The binder covered a patch of a nuclear transport factor 2 family protein from Micrococcaceae where helical, strand and loop residues came together. Aromatic and aliphatic side chains made much of this surface hydrophobic, while glutamines, an asparagine and exposed backbone offered hydrogen bonds.

Target sequence: MTQVPLSAAGTLPAAEHRHLIENALALYCLAMDEHDATAAGHLLTDAQLHFKDQPLQTGADAIAGFYAGAFTNPAPTRHLITNLLTQTDGPDITYRATYQRWSLAGTHPACQAIGEYRGRFTPTPERLKWTEHRILQA

Starting minibinder, 65 residues: NLTDEDKKKIKAIKKALKDFQKEYKDLVKKLKDADDDDDKEDLLKKIQNAIIKFRNKLIGVLGLF

This is the structural model for those sequences.
Amino acid sequence: MTQVPLSAAGTLPAAEHRHLIENALALYCLAMDEHDATAAGHLLTDAQLHFKDQPLQTGADAIAGFYAGAFTNPAPTRHLITNLLTQTDGPDITYRATYQRWSLAGTHPACQAIGEYRGRFTPTPERLKWTEHRILQA
Amino acid sequence: NLTDEDKKKIKAIKKALKDFQKEYKDLVKKLKDADDDDDKEDLLKKIQNAIIKFRNKLIGVLGLF
């Protein structure tokens, strides 16, 4: 008999860690919508950025450079996060969430995409390090 | 029906495609001319890297994040 756990794969993390992760994802979405490539690089300083199963960029400067290029002709968007699930994985905390990217370019907001963010944070004595961010567009 | 944003994206896509096609064509020519298996394997990796670079450029241009 298979039970459906409160989390998809294990123990729930400390509530404070979930709050920090939710805030980090909100800051990422703000950086996307404000076209702030430097903020994106700072948030993901320690992270490997992936698109689906493939690496996209690693390191603060490379990630900032990628987003700076993407923001050369920026579109007015809003990124929304829902269905955030956080789980412990050994010393780390994994997350998955649904995101929606909406365009504000037209007369009315329009949903351009619904996808998923997945990733990983690694706690240290000083802070919670963002170590992986993966974009899975539907 | 294309917006100005759509036209700018299309222009950027066309440039990225042209740059990739030039690099790909050059690498395929070198691959056809190569005699050594180690050289062939290196050139195949360079072709793979060119494809990945083009893919990543498109992800950024299309805002797939």

Every structure and change in binding described here was computed, and none was measured. At the start, the binder's first helix touched target Asn73 through Lys8. Its second helix laid Arg55, Asn56 and Ile59 across target Phe51, Gln54 and Leu56, and its terminal loop placed Phe65 among target Met32, Phe66, Tyr67, Ala70 and Phe71. Each variant was made from, and compared with, the baseline, meaning the best design so far. All substitutions were in the binder.

## Variant 1: positions 55, 60 and 63

Arg55Leu + Gly60Val + Gly63Asp was predicted to give a looser binder than the baseline. Arg55 had hydrogen-bonded to the backbone of target Phe51, which a leucine side chain cannot do, and the Gly63 backbone had bonded to target Arg101. Enlarging both glycines may also have caused crowding, but no reliable pose emerged to show it. The baseline stood.

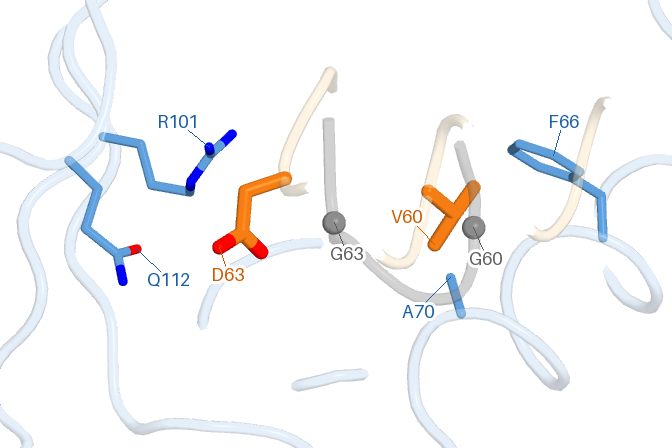
Gly63Asp and Gly60Val near target Phe66, Ala70 and Arg101, with old side chains gray, new ones orange and target residues blue. The close-ups each come from a single predicted structure, whose polar contacts are dashed; some don't hold up in repeat predictions, and the text doesn't count them.

## Variant 2: positions 55 and 64

Arg55Val + Leu64Trp was modeled next, and appeared to leave binding about the same. Valine gave up the arginine's contacts, while tryptophan lay against target Phe51 and Gln137 as leucine had. Binder Asn56 gained a hydrogen bond to target Gln54, and binder Phe65 lost touch with target Phe66. Gains and losses may have balanced, and neither substitution was kept.

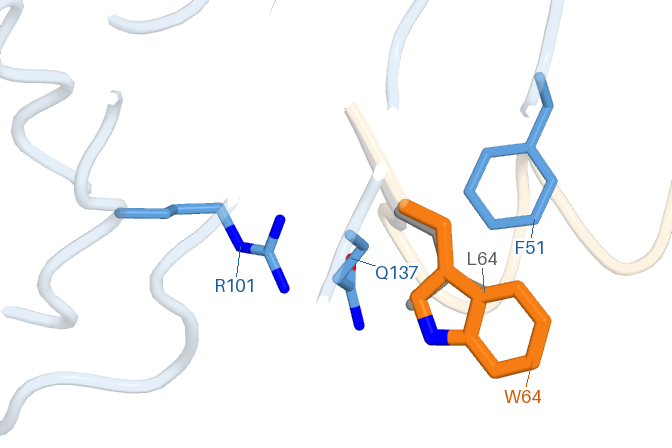
Leu64Trp beside target Phe51, Arg101 and Gln137.

## Variant 3: positions 8, 59 and 60

The computed outcome of Lys8Arg + Ile59Val + Gly60Ile was a less stable complex. Lys8 had rested on target Asn73, Ile59 on target Phe51 and Leu56, and Gly60 had grazed target Phe66 and Ala70. A branched side chain may have fitted poorly so near the target helix, although the variant could not be placed with confidence. It was discarded.

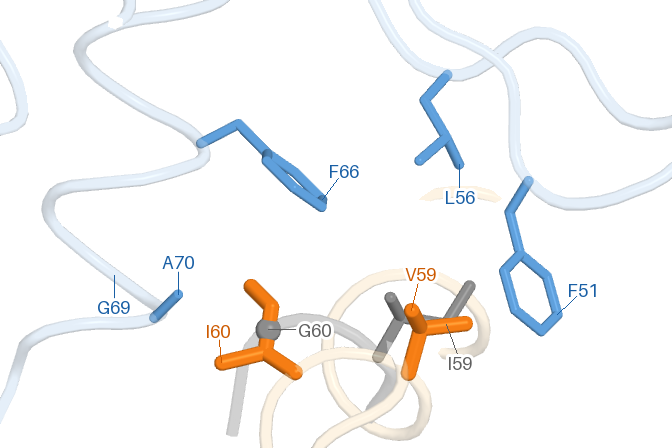
Ile59Val and Gly60Ile with target Phe51, Leu56, Phe66 and Ala70.

## Variant 4: positions 55 and 63

Arg55Leu + Gly63Ala likely loosened binding, according to the prediction, and was dropped. No dependable structure showed what became of the hydrogen bonds to target Phe51 and Arg101. Leucine at 55 had now appeared in two poorer variants, yet valine had been tolerated alongside Trp64, so losing the arginine seemed an incomplete explanation.

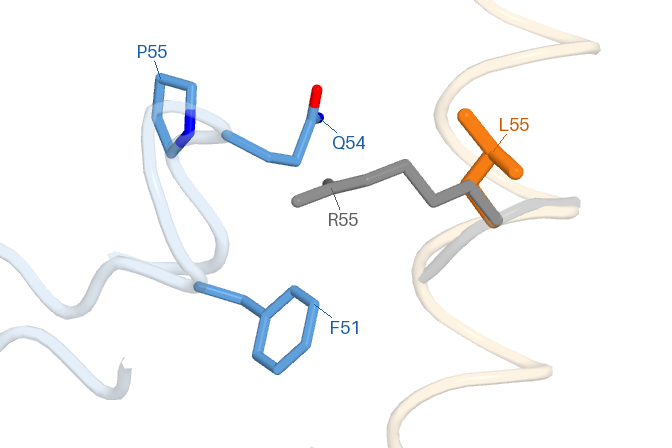
Arg55Leu near target Phe51, Gln54 and Pro55.

## Variant 5: positions 6 and 52

When Asp6Glu + Ile52Ala was modeled, it appeared to enhance binding, and it became the baseline. Neither position, one in each helix, touched the target steadily before or after, so the contacts did not explain the gain. Glutamate and alanine both favor helices more than the residues they replaced, which may have contributed.

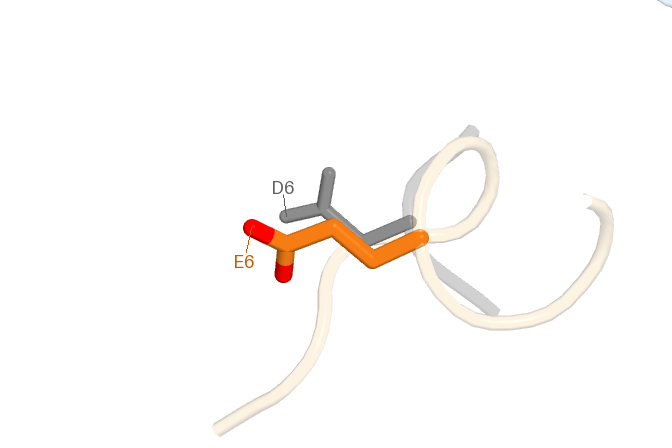
Asp6Glu, with no target residue close enough to draw.

## Variant 6: positions 8 and 65

The predicted result of Lys8Gly + Phe65Tyr was a greatly destabilized complex, and the pair was rejected. Glycine removed the side chain that met target Asn73 and may have weakened the first helix. Tyrosine added a hydroxyl to a ring surrounded by hydrophobic target residues, where burying a polar group could be costly. Without a trustworthy pose, both explanations remained tentative.

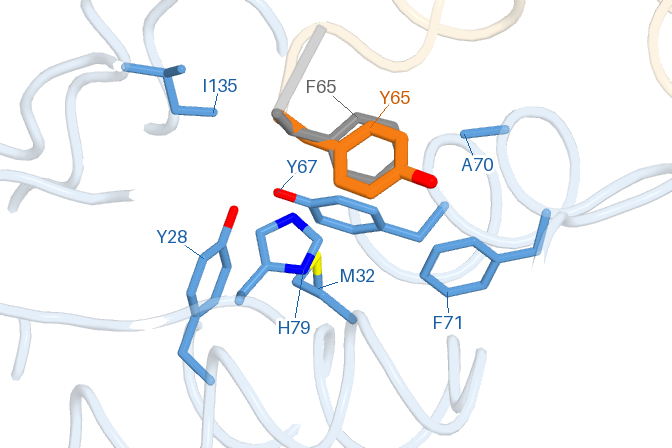
Phe65Tyr among target Met32, Tyr67, Ala70 and Phe71.

## Variant 7: positions 5, 64 and 65

Glu5Arg + Leu64Lys + Phe65Leu made a far looser binder in the prediction, leaving the baseline in place. Glu5 had only brushed the target, whereas Leu64 had leaned on target Phe51 and Phe65 had occupied the hydrophobic pocket around target Tyr67. The smaller leucine may have filled that pocket poorly, but no convincing bound arrangement was found.

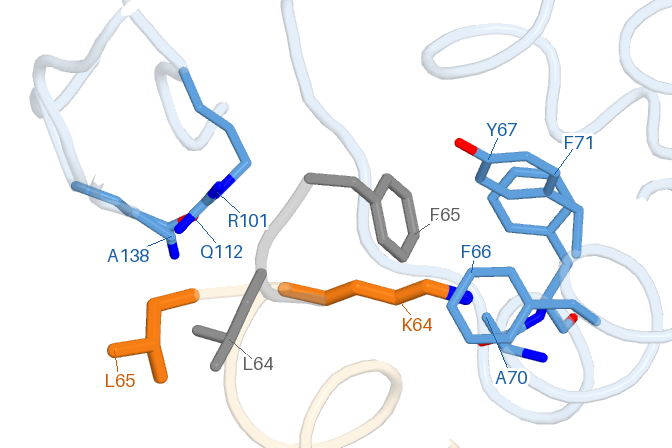
Phe65Leu and Leu64Lys laid onto the earlier design's pose, near target Tyr67, Phe71 and Arg101.

## Variant 8: positions 5, 55 and 64

Modeling of Glu5Leu + Arg55Lys + Leu64Tyr suggested greatly enhanced binding, and all three were carried forward. The binder shifted on the target. Arg55 had contacted target Gln54 and the Pro55 backbone, whereas Lys55 lay against target Gln57. Leu5 and Tyr64 only skimmed target Asn73 and Phe51, respectively.

Binder Asn56 moved its hydrogen bond from the backbone of target Leu56 to that of Gln57. Binder Ala12 and Ala52 reached target Thr72 and Gln57, while Ile59 left target Phe51. The benefit may have come from this reseating, and no single substitution could be credited.

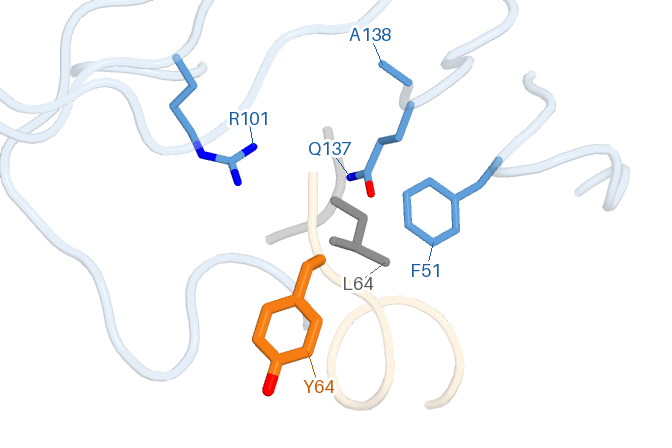
Leu64Tyr beside target Phe51, Arg101 and Gln137.

## Variant 9: positions 53, 56 and 60

For Lys53Tyr + Asn56Thr + Gly60Gln, the computed outcome was a much less stable complex. Tyrosine lost the lysine's contact with target Asp61, and threonine lacked the asparagine's hydrogen bonds to the backbone of target Gln57 and Ala62. Gln60 bonded to the backbone of target Phe66, but the binder shifted, losing packing against target Gln57 and Thr72. The new contacts apparently did not repay those losses, and the baseline held.

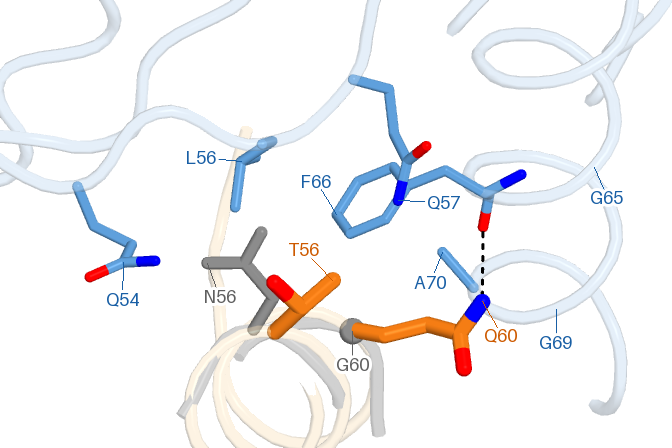
Asn56Thr and Gly60Gln near target Leu56, Gln57 and Phe66, with the old binder laid onto the new pose.

## Variant 10: positions 56, 60 and 63

Asn56Thr + Gly60Glu + Gly63Phe was predicted to bind far more loosely than the baseline and was set aside. It again removed the Asn56 amide, and it put large side chains where glycines had lightly touched the target helix and target Phe51. Lost hydrogen bonds and crowding were both plausible, though the pose was too uncertain to tell.

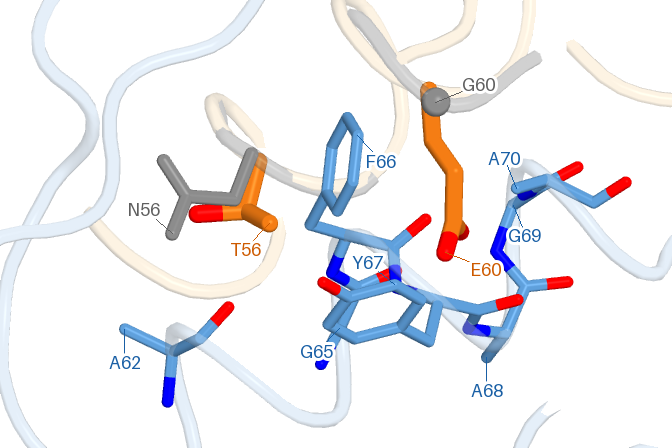
Asn56Thr and Gly60Glu laid onto the earlier design's pose, near target Ala62, Phe66 and Ala70.

## Variant 11: positions 59 and 64

As modeled, Ile59Val + Tyr64Thr appeared to leave binding essentially unaffected. Valine preserved the isoleucine's packing against target Leu56 and Phe66 and also reached Gln54. Threonine made no lasting contact, but tyrosine had scarcely met target Phe51. Both positions seemed to tolerate a smaller side chain, and the baseline was retained.

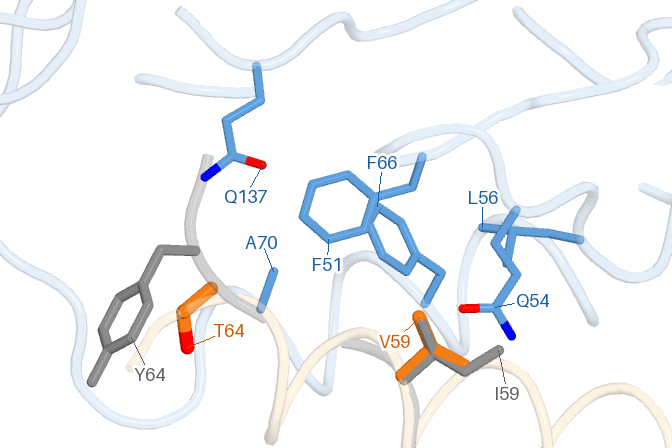
Ile59Val and Tyr64Thr with target Phe51, Gln54, Leu56 and Phe66.

## Variant 12: positions 53 and 61

The predicted effect of Lys53Arg + Val61Ile was to stabilize the complex, and the pair joined the baseline. Lys53 had rested against target Asp61, and arginine kept that contact while adding a salt bridge. Isoleucine covered target Gly69, as valine had. The pairing of guanidinium with carboxylate offered a plausible explanation, although the larger side chain at 61 may also have helped.

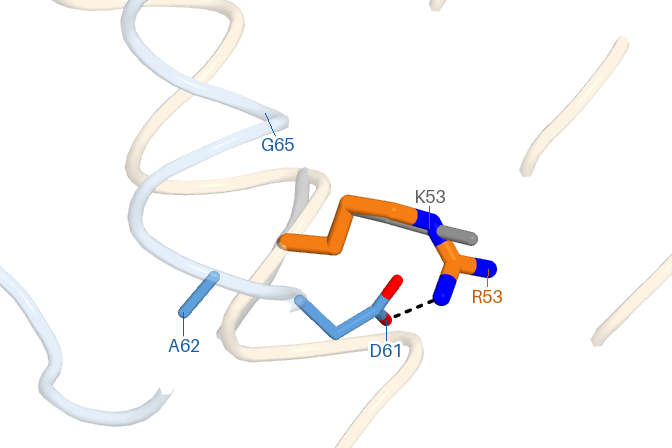
Lys53Arg beside target Asp61, Ala62 and Gly65.

## Variant 13: positions 56 and 59

Asn56Asp + Ile59Lys gave a much looser binder by computation and was not kept. Aspartate resembles asparagine in shape but cannot donate hydrogen bonds to backbone carbonyls, the likely partners at target Gln57 and Ala62. Lysine brought a charge to a position that had faced target Leu56 and Phe66. Either mismatch could have explained the absence of a well-defined pose.

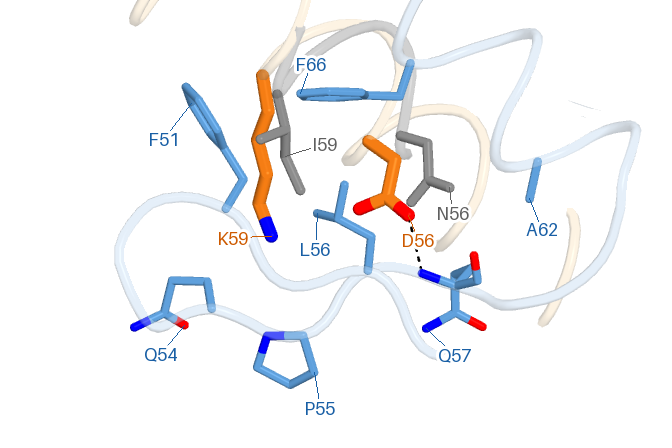
Asn56Asp and Ile59Lys near target Leu56, Gln57, Ala62 and Phe66.

## Variant 14: positions 53, 56 and 63

The case modeled here was Arg53Tyr + Asn56Glu + Gly63Pro, which appeared to impair binding severely. It removed both the charge that paired with target Asp61 and the amide that bonded to the target backbone. Proline may also have constrained the terminal loop near target Phe51. No credible placement was obtained, and the baseline remained.

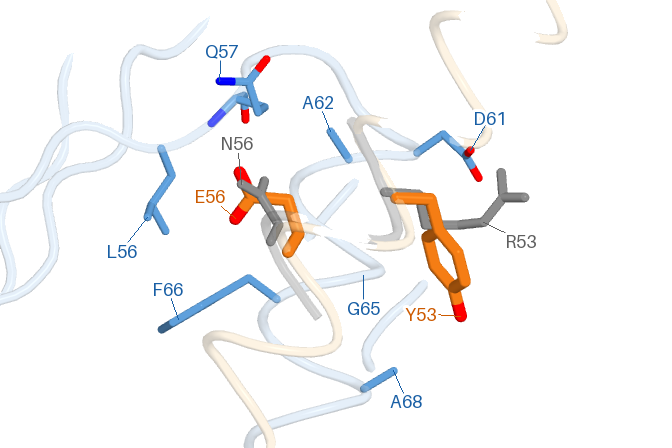
Asn56Glu and Arg53Tyr laid onto the earlier design's pose, near target Gln57, Asp61 and Ala62.

## Variant 15: positions 57, 63 and 64

The computed outcome of Lys57Met + Gly63Ala + Tyr64Glu was a more stable complex, which became the baseline. Methionine lay over target Gly65, whereas lysine had met Gly69. Ala63 packed against target Phe51, a contact previously made by Tyr64, and Glu64 only grazed target Arg101 and Gln137. Binder Phe65 gained contacts with target Met32 and Phe71, suggesting a better-seated loop. Gly63Ala had also been in the poorer variant 4, so a substitution could not be judged from one combination.

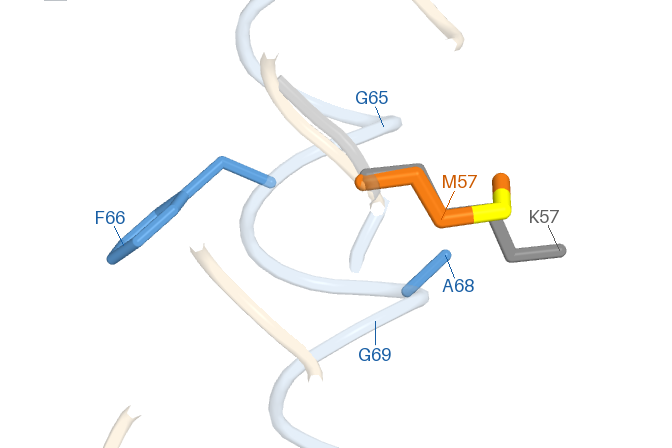
Lys57Met near target Gly65, Phe66 and Gly69.

## Variant 16: positions 52, 53 and 55

Ala52Leu + Arg53Phe + Lys55Tyr was predicted to make the binder far looser and was rejected. Ala52 and Lys55 had both packed against target Gln57, but leucine hardly touched it and tyrosine met target Gln54 instead. Phe53 contacted target Gln57, Gly65 and Phe66 but not Asp61. Binder Gly60 lost its backbone hydrogen bond with target Ala70, and binder Phe65 lost target Met32, suggesting that the added bulk disturbed distant contacts.

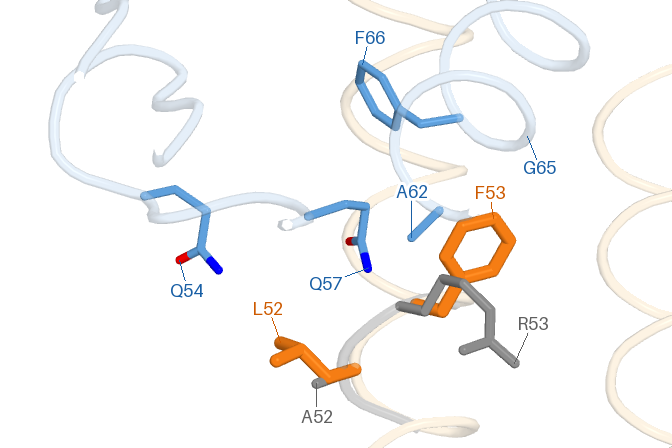
Arg53Phe and Ala52Leu near target Gln57, Gly65 and Phe66, with the old binder laid onto the new pose.

## Variant 17: positions 12, 52 and 65

In the model, Ala12Leu + Ala52Ile + Phe65Ala appeared to weaken binding greatly, so the baseline stayed. Leu12 and Ile52 still reached target Thr72 and Gln57, although binder Lys55 lost the latter. Ala65 kept none of the ring's contacts with target Met32, Phe51, Tyr67, Ala70, Phe71 and Ile135. The emptied pocket was the likeliest cause, though it was not tested alone.

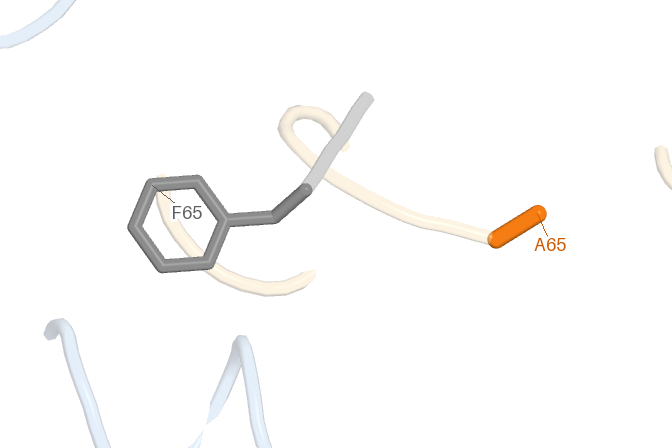
Phe65Ala, with the old binder laid onto the new pose and no target residue close enough to draw.

## Variant 18: positions 61, 63 and 64

The predicted result of Ile61Tyr + Ala63Gln + Glu64Gln was a strongly destabilized complex, and it was discarded. Tyr61 kept target Gly69 and added Thr72, Gln63 kept target Phe51 and added Ala70, and Gln64 remained peripheral. However, binder Lys8 and Ala12 lost target Asn73 and Thr72, while Leu5 moved against Asn73. The tyrosine may have competed with the first helix for this target loop.

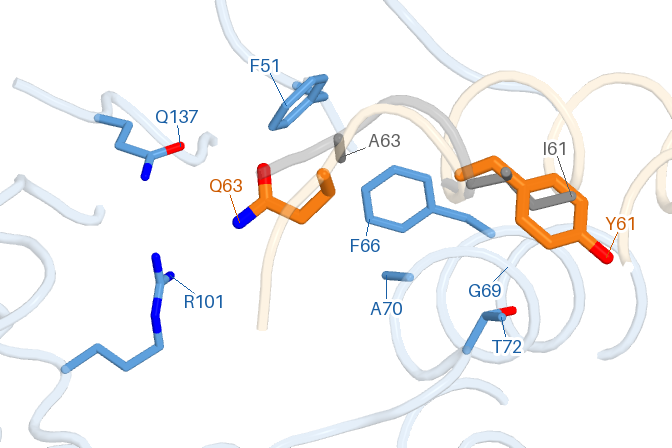
Ile61Tyr and Ala63Gln with target Phe51, Gly69, Ala70 and Thr72.

## Variant 19: positions 56, 57 and 65

Asn56Lys + Met57Tyr + Phe65Ile was computed to bind much more loosely than the baseline and was not adopted. It replaced the amide that bonded to target Gln57 and Ala62, enlarged the residue over target Gly65, and removed the ring from the pocket. With no reliable pose, these effects could not be separated.

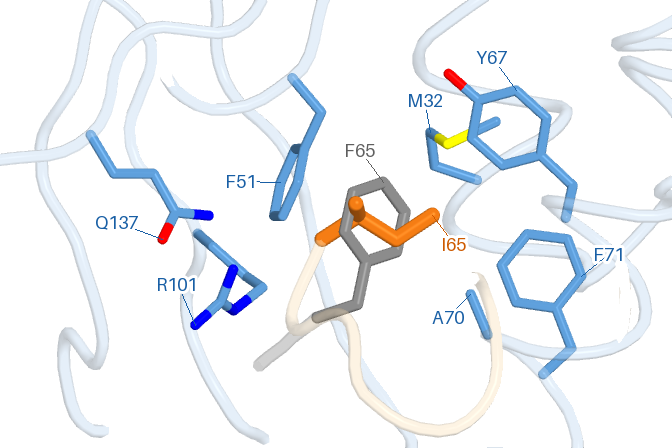
Phe65Ile among target Met32, Phe51, Tyr67 and Phe71.

## The design and its target

The best design overall was variant 15, predicted to bind far better than the start. It carried Glu5Leu + Asp6Glu + Ile52Ala + Lys53Arg + Arg55Lys + Lys57Met + Val61Ile + Gly63Ala + Leu64Glu, and its interface was modeled with confidence.

Final sequence: NLTDLEKKKIKAIKKALKDFQKEYKDLVKKLKDADDDDDKEDLLKKIQNAIARFKNMLIGILAEF

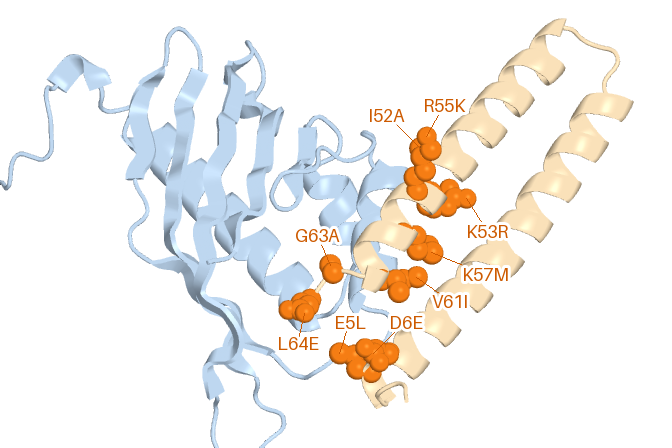
The whole final complex, with the target pale blue, the binder pale orange and side chains that differ from the start as orange spheres.

The predictions favored two apparent anchors on the binder: Phe65 in the target's hydrophobic pocket, and Asn56 bonded to the backbone of target Gln57 and Ala62. Every variant that replaced either fared far worse, though always with other substitutions present. Small residues suited the close approaches, with Gly60 bonded backbone to backbone with target Ala70, Ala52 against target Gln57, and Ala63 against target Phe51.

Around these, the favored design placed aliphatic Ile59 on target Leu56 and Phe66, hydrophobic Met57 and Ile61 over target Gly65 and Gly69, and Lys55 on target Gln57. Basic Arg53 lay beside target Asp61, although their salt bridge was absent from the final model. Binder Lys8 and Ala12 met target Asn73 and Thr72, while position 64 accepted varied chemistry. The predictions argued against combinations that exchanged either anchor, even for a close relative, charged position 59, made position 53 aromatic, or put bulky side chains at 52, 60 or 63.